# Mutating a minibinder against a SpoIIAA-like protein

The target is a SpoIIAA-like protein from Tropicimonas.

Target sequence: MPCPFRIHEDLHLLRVRYEGNVTLEEHRALETNIIAEPAFRVDLMRLSDCSRLTETDLGLTDFMPFLDRLQARVAGVEGRIRWAILAPSDLSYGMAHMWRSLLESSPTFDVRIFSDVEELLEFLDLDRPGMAEMLELDHGPTSA

Starting minibinder: MPHPPRYARIFIRFFRRFIPLLKDSPDPDAEELRELYDRLVEAAKEDPDSPEVQRLAERMLEVLRRLRNQ

The two are predicted to dock like this:
Amino acid sequence: MPCPFRIHEDLHLLRVRYEGNVTLEEHRALETNIIAEPAFRVDLMRLSDCSRLTETDLGLTDFMPFLDRLQARVAGVEGRIRWAILAPSDLSYGMAHMWRSLLESSPTFDVRIFSDVEELLEFLDLDRPGMAEMLELDHGPTSA
Amino acid sequence: MPHPPRYARIFIRFFRRFIPLLKDSPDPDAEELRELYDRLVEAAKEDPDSPEVQRLAERMLEVLRRLRNQ
């Protein structure tokens, strides 16, 4: 699956990995499958791993309906939802920056973009030995 | 690695299909967004790493946010 995901109930975390070329159909299927999970909660912290993203057909017109549904889903959540995006490449960073900019009108999400896995884990309060490997985040120059 | 900077290339691609949808809009923010896109495309051809490209990209995001809040 080009967009595998897992809900880690014990961490209160939804983790998604974007791989290769992500199409609109694949992204809509991802959204549907996540919401259908018994462990899904609207207030899960989010980790979007974009380190393997190489291409996407998605543009602004594709993301706007998804953003509207997302904001409606979290409208009743009290507090902030942390959303970490791992984006070490130019493509992934550009997509992450755009996504964060679209979400800035919402007080619910605290969206931050990282190229450094340890800083990302610290933001999520998950900076523990072995966590990067457990969450499959040991990428980039240091993962060789 | 691709030659364009981390922001310019992705911004151009991200907006490419959206911008034509604004051609007939009377909204001043829609017109401003179209103009900024054209300027960013041209500036990126000259120097994709320039401060002007970065400024244009950030300005486009500001205008998009205003357009969305209507």

Every structure and binding effect described here comes from predicting the complex and assessing its interface, not from measurement.

What happens if the binder takes p.Glu58Phe and p.Leu61Gln, both in helix 3? The result is a predicted loss. In the parent, the best design so far, Glu58 hydrogen-bonds to target His97, and Leu61 rests against target His97, Met98 and Ser101. Phenylalanine cannot make that bond and glutamine is more polar than leucine, so either may contribute, though the variant cannot be placed reliably.

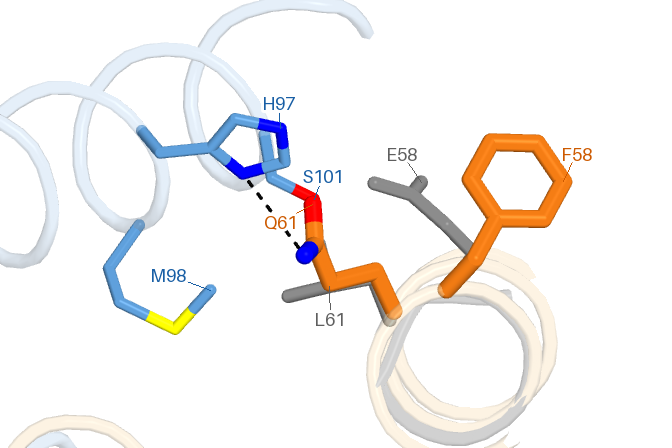
Binder p.Leu61Gln and p.Glu58Phe with target His97, Met98 and Ser101, showing old side chains in gray, new ones in orange and target residues in blue. Dashes in these pictures mark polar contacts in a single prediction; a bond that most other predictions lack is treated as absent in the text.

How do p.Ile10Val, p.Phe14Leu and p.Phe18Pro fare in helix 1? The calculation disfavors them. The original side chains cover a hydrophobic target surface that includes Leu60, Met64, Leu91 and Met95. All the replacements are smaller, and proline may also distort the helix, but no dependable complex emerges to check this.

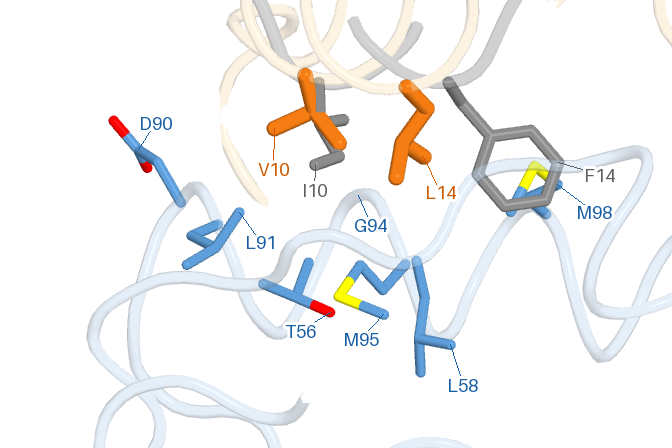
Binder p.Phe14Leu and p.Ile10Val near target Leu91, Gly94, Met95 and Met98.

What about p.Arg6Lys with p.Phe18Ile? This pair is predicted to diminish binding. Arg6, in the binder's opening loop, only grazes target Asp90, whereas Phe18 lies against target Leu60, Thr61 and Met64. Losing the broad ring is a plausible cause, although the new contacts are uncertain.

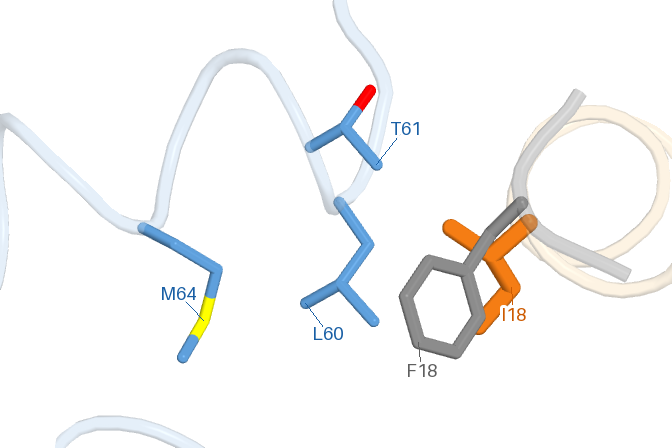
Binder p.Phe18Ile beside target Leu60, Thr61 and Met64.

What follows from p.Ile10Lys and p.Glu58Lys? A large predicted loss follows, with no trustworthy bound arrangement. Ile10 sits against target Leu91, Gly94 and Met95, where a charge would probably be poorly accommodated. The other mutation reverses the charge next to target His97.

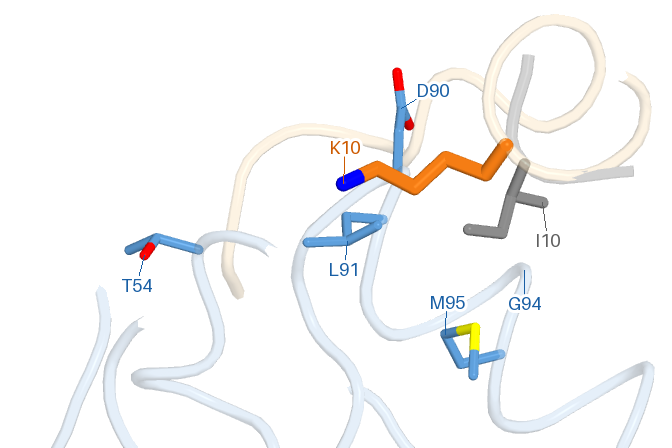
Binder p.Ile10Lys, overlaid on the parent's pose, near target Leu91, Gly94 and Met95.

How does the binder respond to p.Arg6Asn and p.Tyr7Phe? It shows a predicted gain, and this variant becomes the parent. Asn6 brushes target Asp90 much as arginine did. Phe7, in helix 1, keeps tyrosine's contact with target His97 and adds Gly94, perhaps because the ring settles closer without its hydroxyl. Elsewhere, binder Leu64 reaches target Leu102, while binder Arg68 loses its hydrogen bond to target Ser105. Neither mutation can be credited alone.

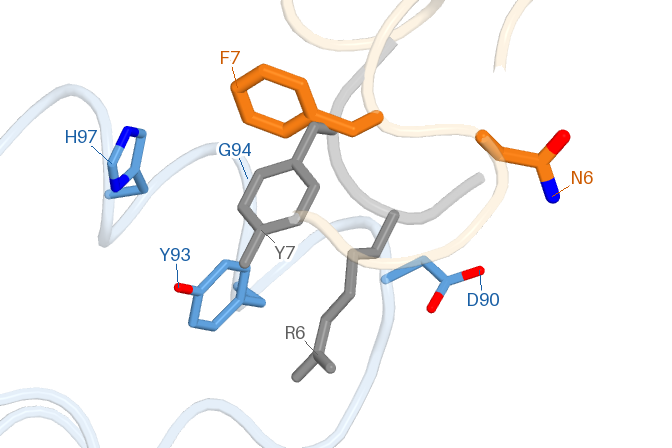
Binder p.Tyr7Phe and p.Arg6Asn with target Asp90, Tyr93, Gly94 and His97.

Where do p.Ile10Val and p.Phe18Ala lead? They are expected to reduce affinity. Val10 retains target Leu91 and Gly94 and adds Met95, but Ala18 holds only target Leu60, giving up Thr61 and Met64. This suggests that bulk at position 18 matters, although binder Glu58 also loses its bond to target His97.

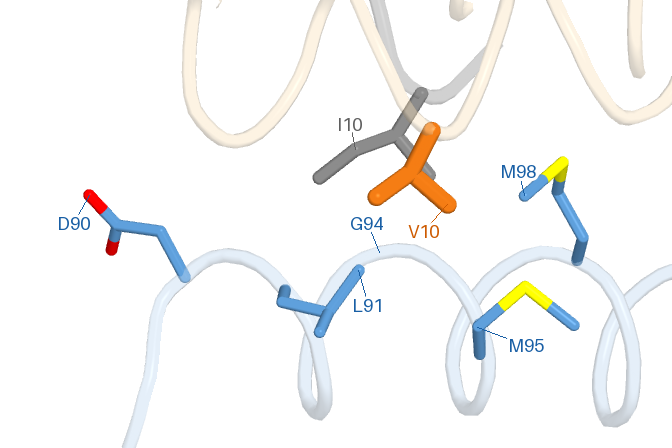
Binder p.Ile10Val beside target Leu91, Gly94 and Met95.

What do p.Asn6Tyr and p.Leu64Met do? Together they are disfavored by the calculation. Tyr6 leans on target His97 and hydrogen-bonds to it, while binder Met64 keeps leucine's contacts with target Leu60 and Leu102. However, binder Glu58 loses its bond to that histidine, and binder Phe7 leaves target Gly94. A new contact may come at the expense of existing ones.

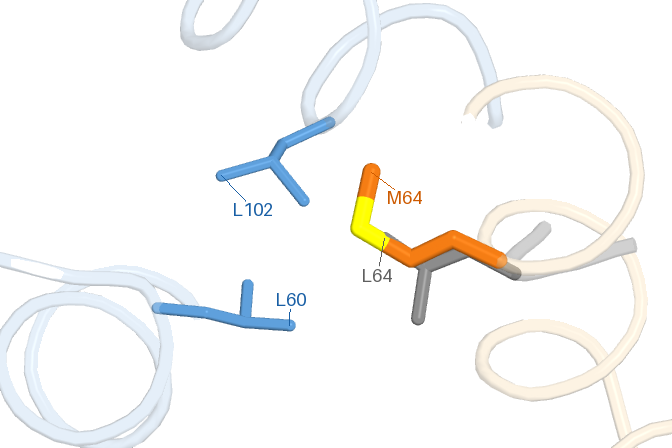
Binder p.Leu64Met with target Leu60 and Leu102.

Suppose the step is p.Ile10Phe, p.Phe11Leu and p.Phe14Tyr: what then? The predicted loss is large, and the binder's placement is unresolved. In the parent, Phe11 touches target Met98, and Phe14 nestles among target residues including Phe63, Met95 and Met98. A hydroxyl there, or a ring at position 10, might fit this nonpolar surface badly.

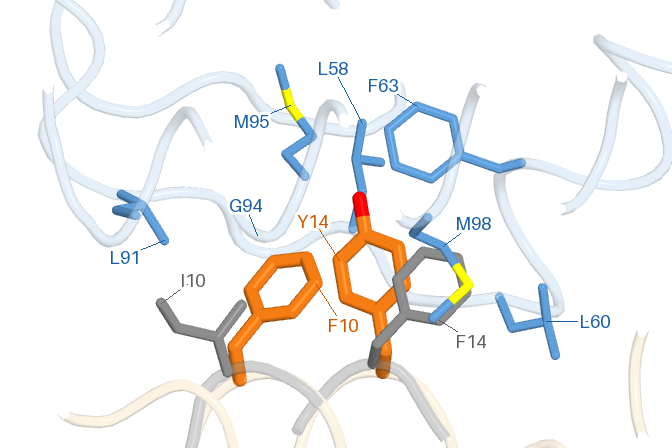
Binder p.Phe14Tyr and p.Ile10Phe among target Leu60, Phe63, Leu91, Met95 and Met98.

What is the effect of p.His3Asp with p.Phe14Met? Binding is predicted to diminish. Loop residue His3 rests on target His97, whereas Asp3 finds no lasting partner. Met14 preserves the backbone hydrogen bond with target Leu60 but no longer nestles against Leu60, Met95 or Leu102. Binder Arg17 also loses its bond to the backbone of target Asp57, and new contacts from binder Phe15 and Leu61 to target Met98 apparently do not compensate.

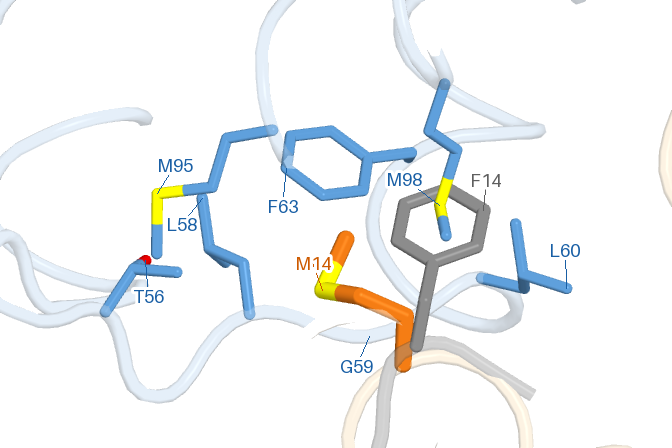
Binder p.Phe14Met with target Gly59, Leu60, Phe63, Met95 and Met98.

How do p.Asn6Gln, p.Arg17Ile and p.Glu58Gly compare with the parent? They bring a predicted loss. Arg17, in helix 1, bonds to the backbone of target Asp57 and forms a salt bridge with Asp62, neither of which an isoleucine side chain can do. Glycine removes a partner of target His97 and may loosen helix 3. These remain inferences, since the variant's pose is unclear.

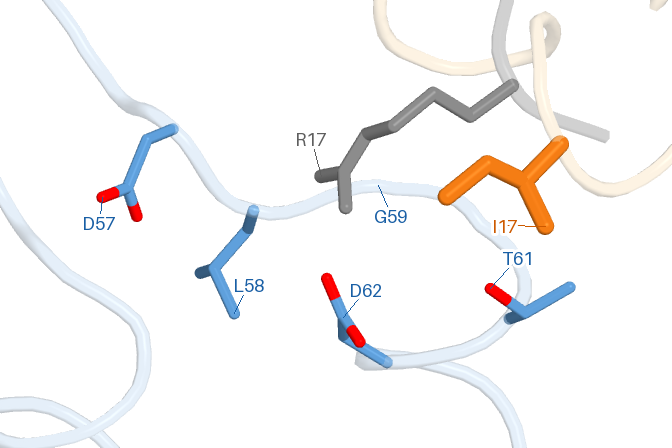
Binder p.Arg17Ile near target Asp57 and Asp62.

What if helix 3 takes p.Glu58Leu and p.Leu64Ser? Affinity is expected to fall sharply, and no convincing complex is found. Leucine cannot replace the hydrogen bond to target His97, and small, polar serine seems a poor match for target Leu60 and Leu102.

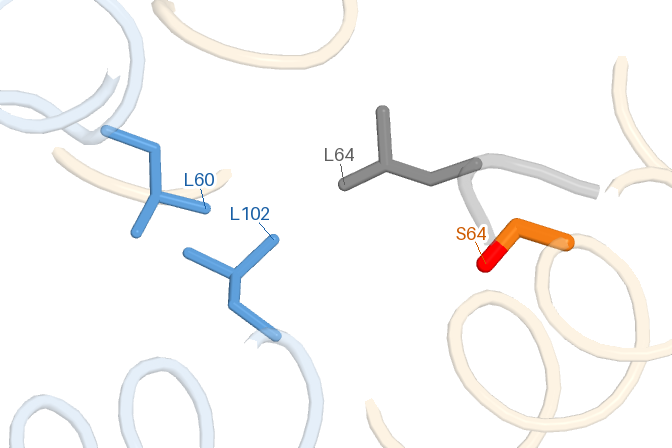
Binder p.Leu64Ser beside target Leu60 and Leu102.

And p.Pro5Asp, p.Ile10Arg and p.Arg68Lys together? The calculation strongly disfavors them, leaving the geometry in doubt. Loop residue Pro5 scarcely meets target Asp90, while Arg68, in helix 3, contacts target Leu67 and pairs with Asp68. Lysine keeps that positive charge, so suspicion falls more on Arg10, which again puts a charge where isoleucine met target Leu91.

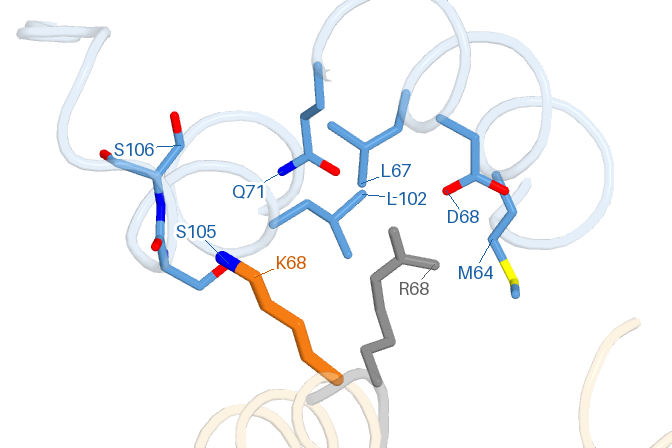
Binder p.Arg68Lys, overlaid on the parent's pose, near target Leu67, Asp68 and Gln71.

What comes of p.Phe7Met, p.Ile10Leu and p.Phe14Leu? This step is expected to reduce affinity. Met7 loses target Gly94 and only skims His97, Leu10 trades target Leu91 for Met95, and Leu14 keeps its backbone bond but covers less surface. Binder Phe11, Arg17 and Phe18 also lose contacts. These losses seem to outweigh new packing by binder Pro5 and Glu58.

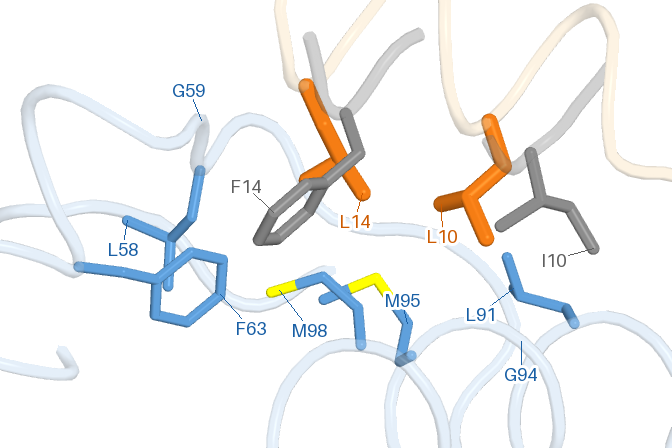
Binder p.Phe14Leu and p.Ile10Leu with target Phe63, Leu91, Gly94, Met95 and Met98.

How about p.Phe7Ile, p.Phe14Leu and p.Phe15Tyr? A large loss is predicted. The step removes the ring lying on target Gly94 and His97, shrinks residue 14, and adds a hydroxyl to the ring touching target Leu60. Without a reliable structure, the cause stays open.

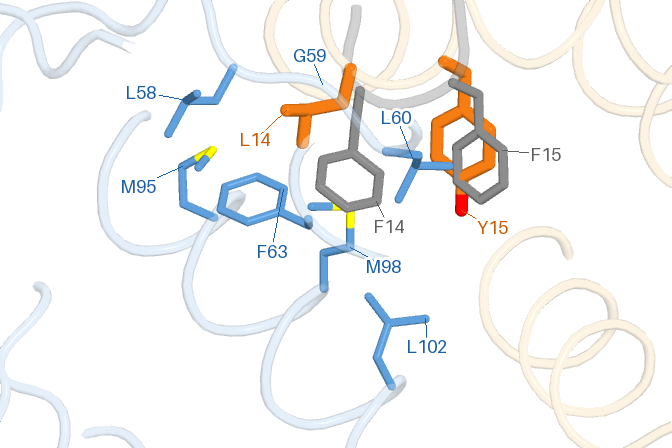
Binder p.Phe14Leu and p.Phe15Tyr near target Leu60, Phe63, Met98 and Leu102.

What do p.Ile10His, p.Phe14Val and p.Phe15His bring? They are predicted to diminish binding greatly. Polar histidines replace side chains facing target Leu91 and Leu60, and valine has little reach at position 14. Poorer hydrophobic coverage is a likely reason, though the variant has no well-defined position on the target.

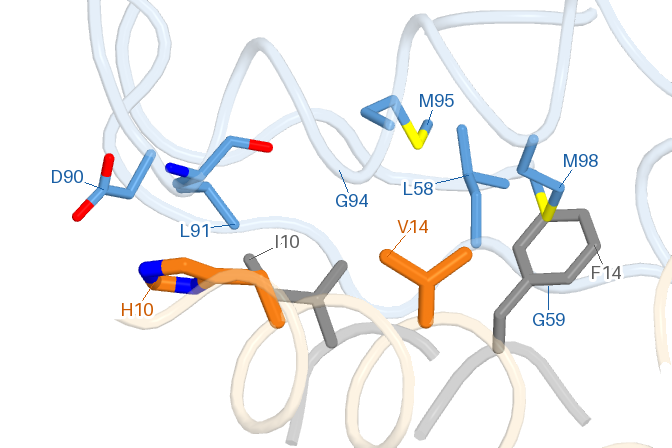
Binder p.Phe14Val and p.Ile10His with target Leu91, Gly94, Met95 and Met98.

How does p.Phe18Leu fare alongside p.Arg68Leu? The pair is heavily disfavored by the calculation. It removes both the ring over target Leu60, Thr61 and Met64 and the charge that pairs with target Asp68. Either could matter, and the modelled complex is too uncertain to say which.

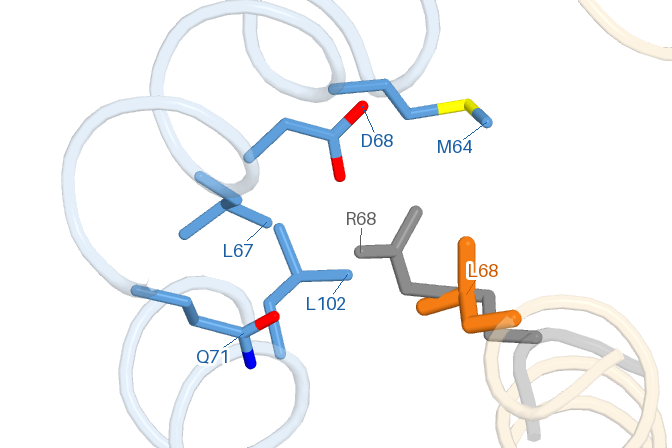
Binder p.Arg68Leu beside target Leu67, Asp68 and Gln71.

What happens with p.Phe11Ile, p.Phe14Leu and p.Val53Ala? They are predicted to boost binding greatly, and the variant becomes the parent. Ile11 gives up target Met98 and just grazes Gly94. Leu14 keeps the backbone bond with target Leu60, but its packing narrows to Met95 and Met98. Position 53, in helix 3, has no persistent target contact before or after.

Meanwhile, binder His3 gains a hydrogen bond to target Tyr93, and binder Asn6 now bonds to and rests against target Asp90. Smaller side chains may let the binder settle differently, but the contacts do not fully explain so large a gain. Leu14 also appears in disfavored steps, so the credit belongs to the combination.

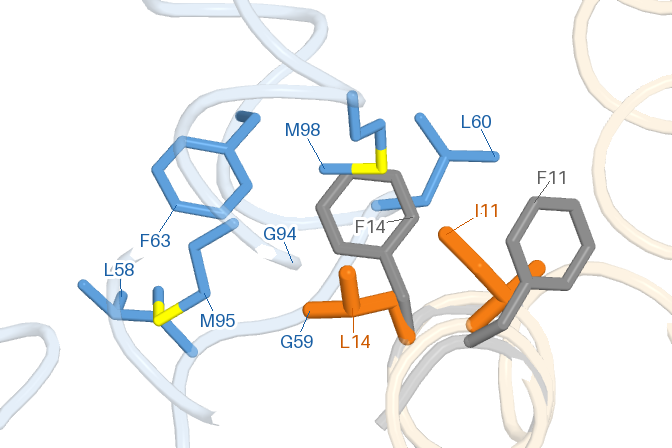
Binder p.Phe14Leu and p.Phe11Ile among target Leu60, Gly94, Met95 and Met98.

What do p.Met1Ser and p.Leu61Phe do? Predicted binding is essentially unchanged, so the parent stays. Neither residue at position 1 engages the target steadily. Phe61 keeps target Met98 and Ser101 and adds His97, but binder Glu58 loses its hold on that histidine and binder Arg65 loses its hydrogen bond to target Ser101. The changes may simply cancel.

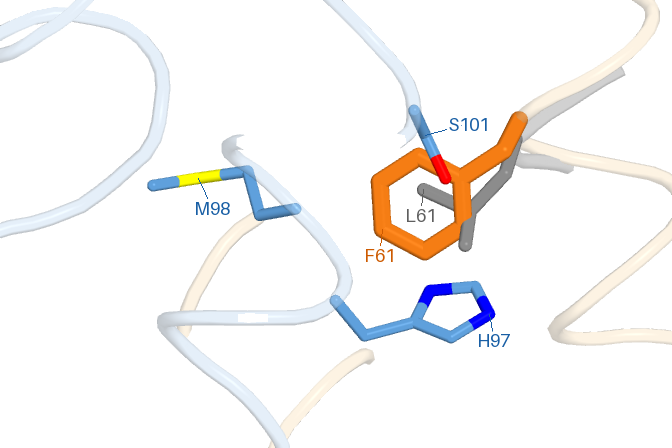
Binder p.Leu61Phe with target His97, Met98 and Ser101.

The best design overall carries p.Arg6Asn, p.Tyr7Phe, p.Phe11Ile, p.Phe14Leu and p.Val53Ala. It shows a large predicted gain over the start, with a confidently modelled interface.

Final sequence: MPHPPNFARIIIRLFRRFIPLLKDSPDPDAEELRELYDRLVEAAKEDPDSPEAQRLAERMLEVLRRLRNQ

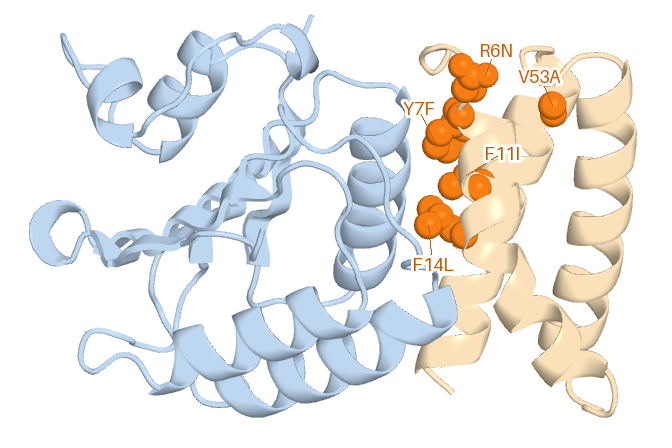
The final complex, with the target pale blue, the binder pale orange and side chains that differ from the start as orange spheres.

So what does this target want from a binder? The predictions favor a hydrophobic face on helix 1: Phe7 against target Tyr93, Gly94 and His97, Ile10 against target Leu91, Leu14 against target Met95 and Met98, and Phe15 and Phe18 around target Leu60. Leucine at 14 is favored only in company with Ile11 and Ala53. Binder Leu61 and Leu64 extend the nonpolar face from helix 3.

Around it, the predictions favor polar partners: binder His3, Asn6 and Glu58 hydrogen-bond to target Tyr93, Asp90 and His97, and binder Arg17, Arg65 and Arg68 pair with target Asp62, Glu104 and Asp68, respectively. Although the mutations are never tested singly, the calculations argue against charge at binder position 10, smaller residues at 18, added polarity at 15, 61 or 64, and giving up the ring of Phe7 or the polar contacts of Arg17, Glu58 and Arg68.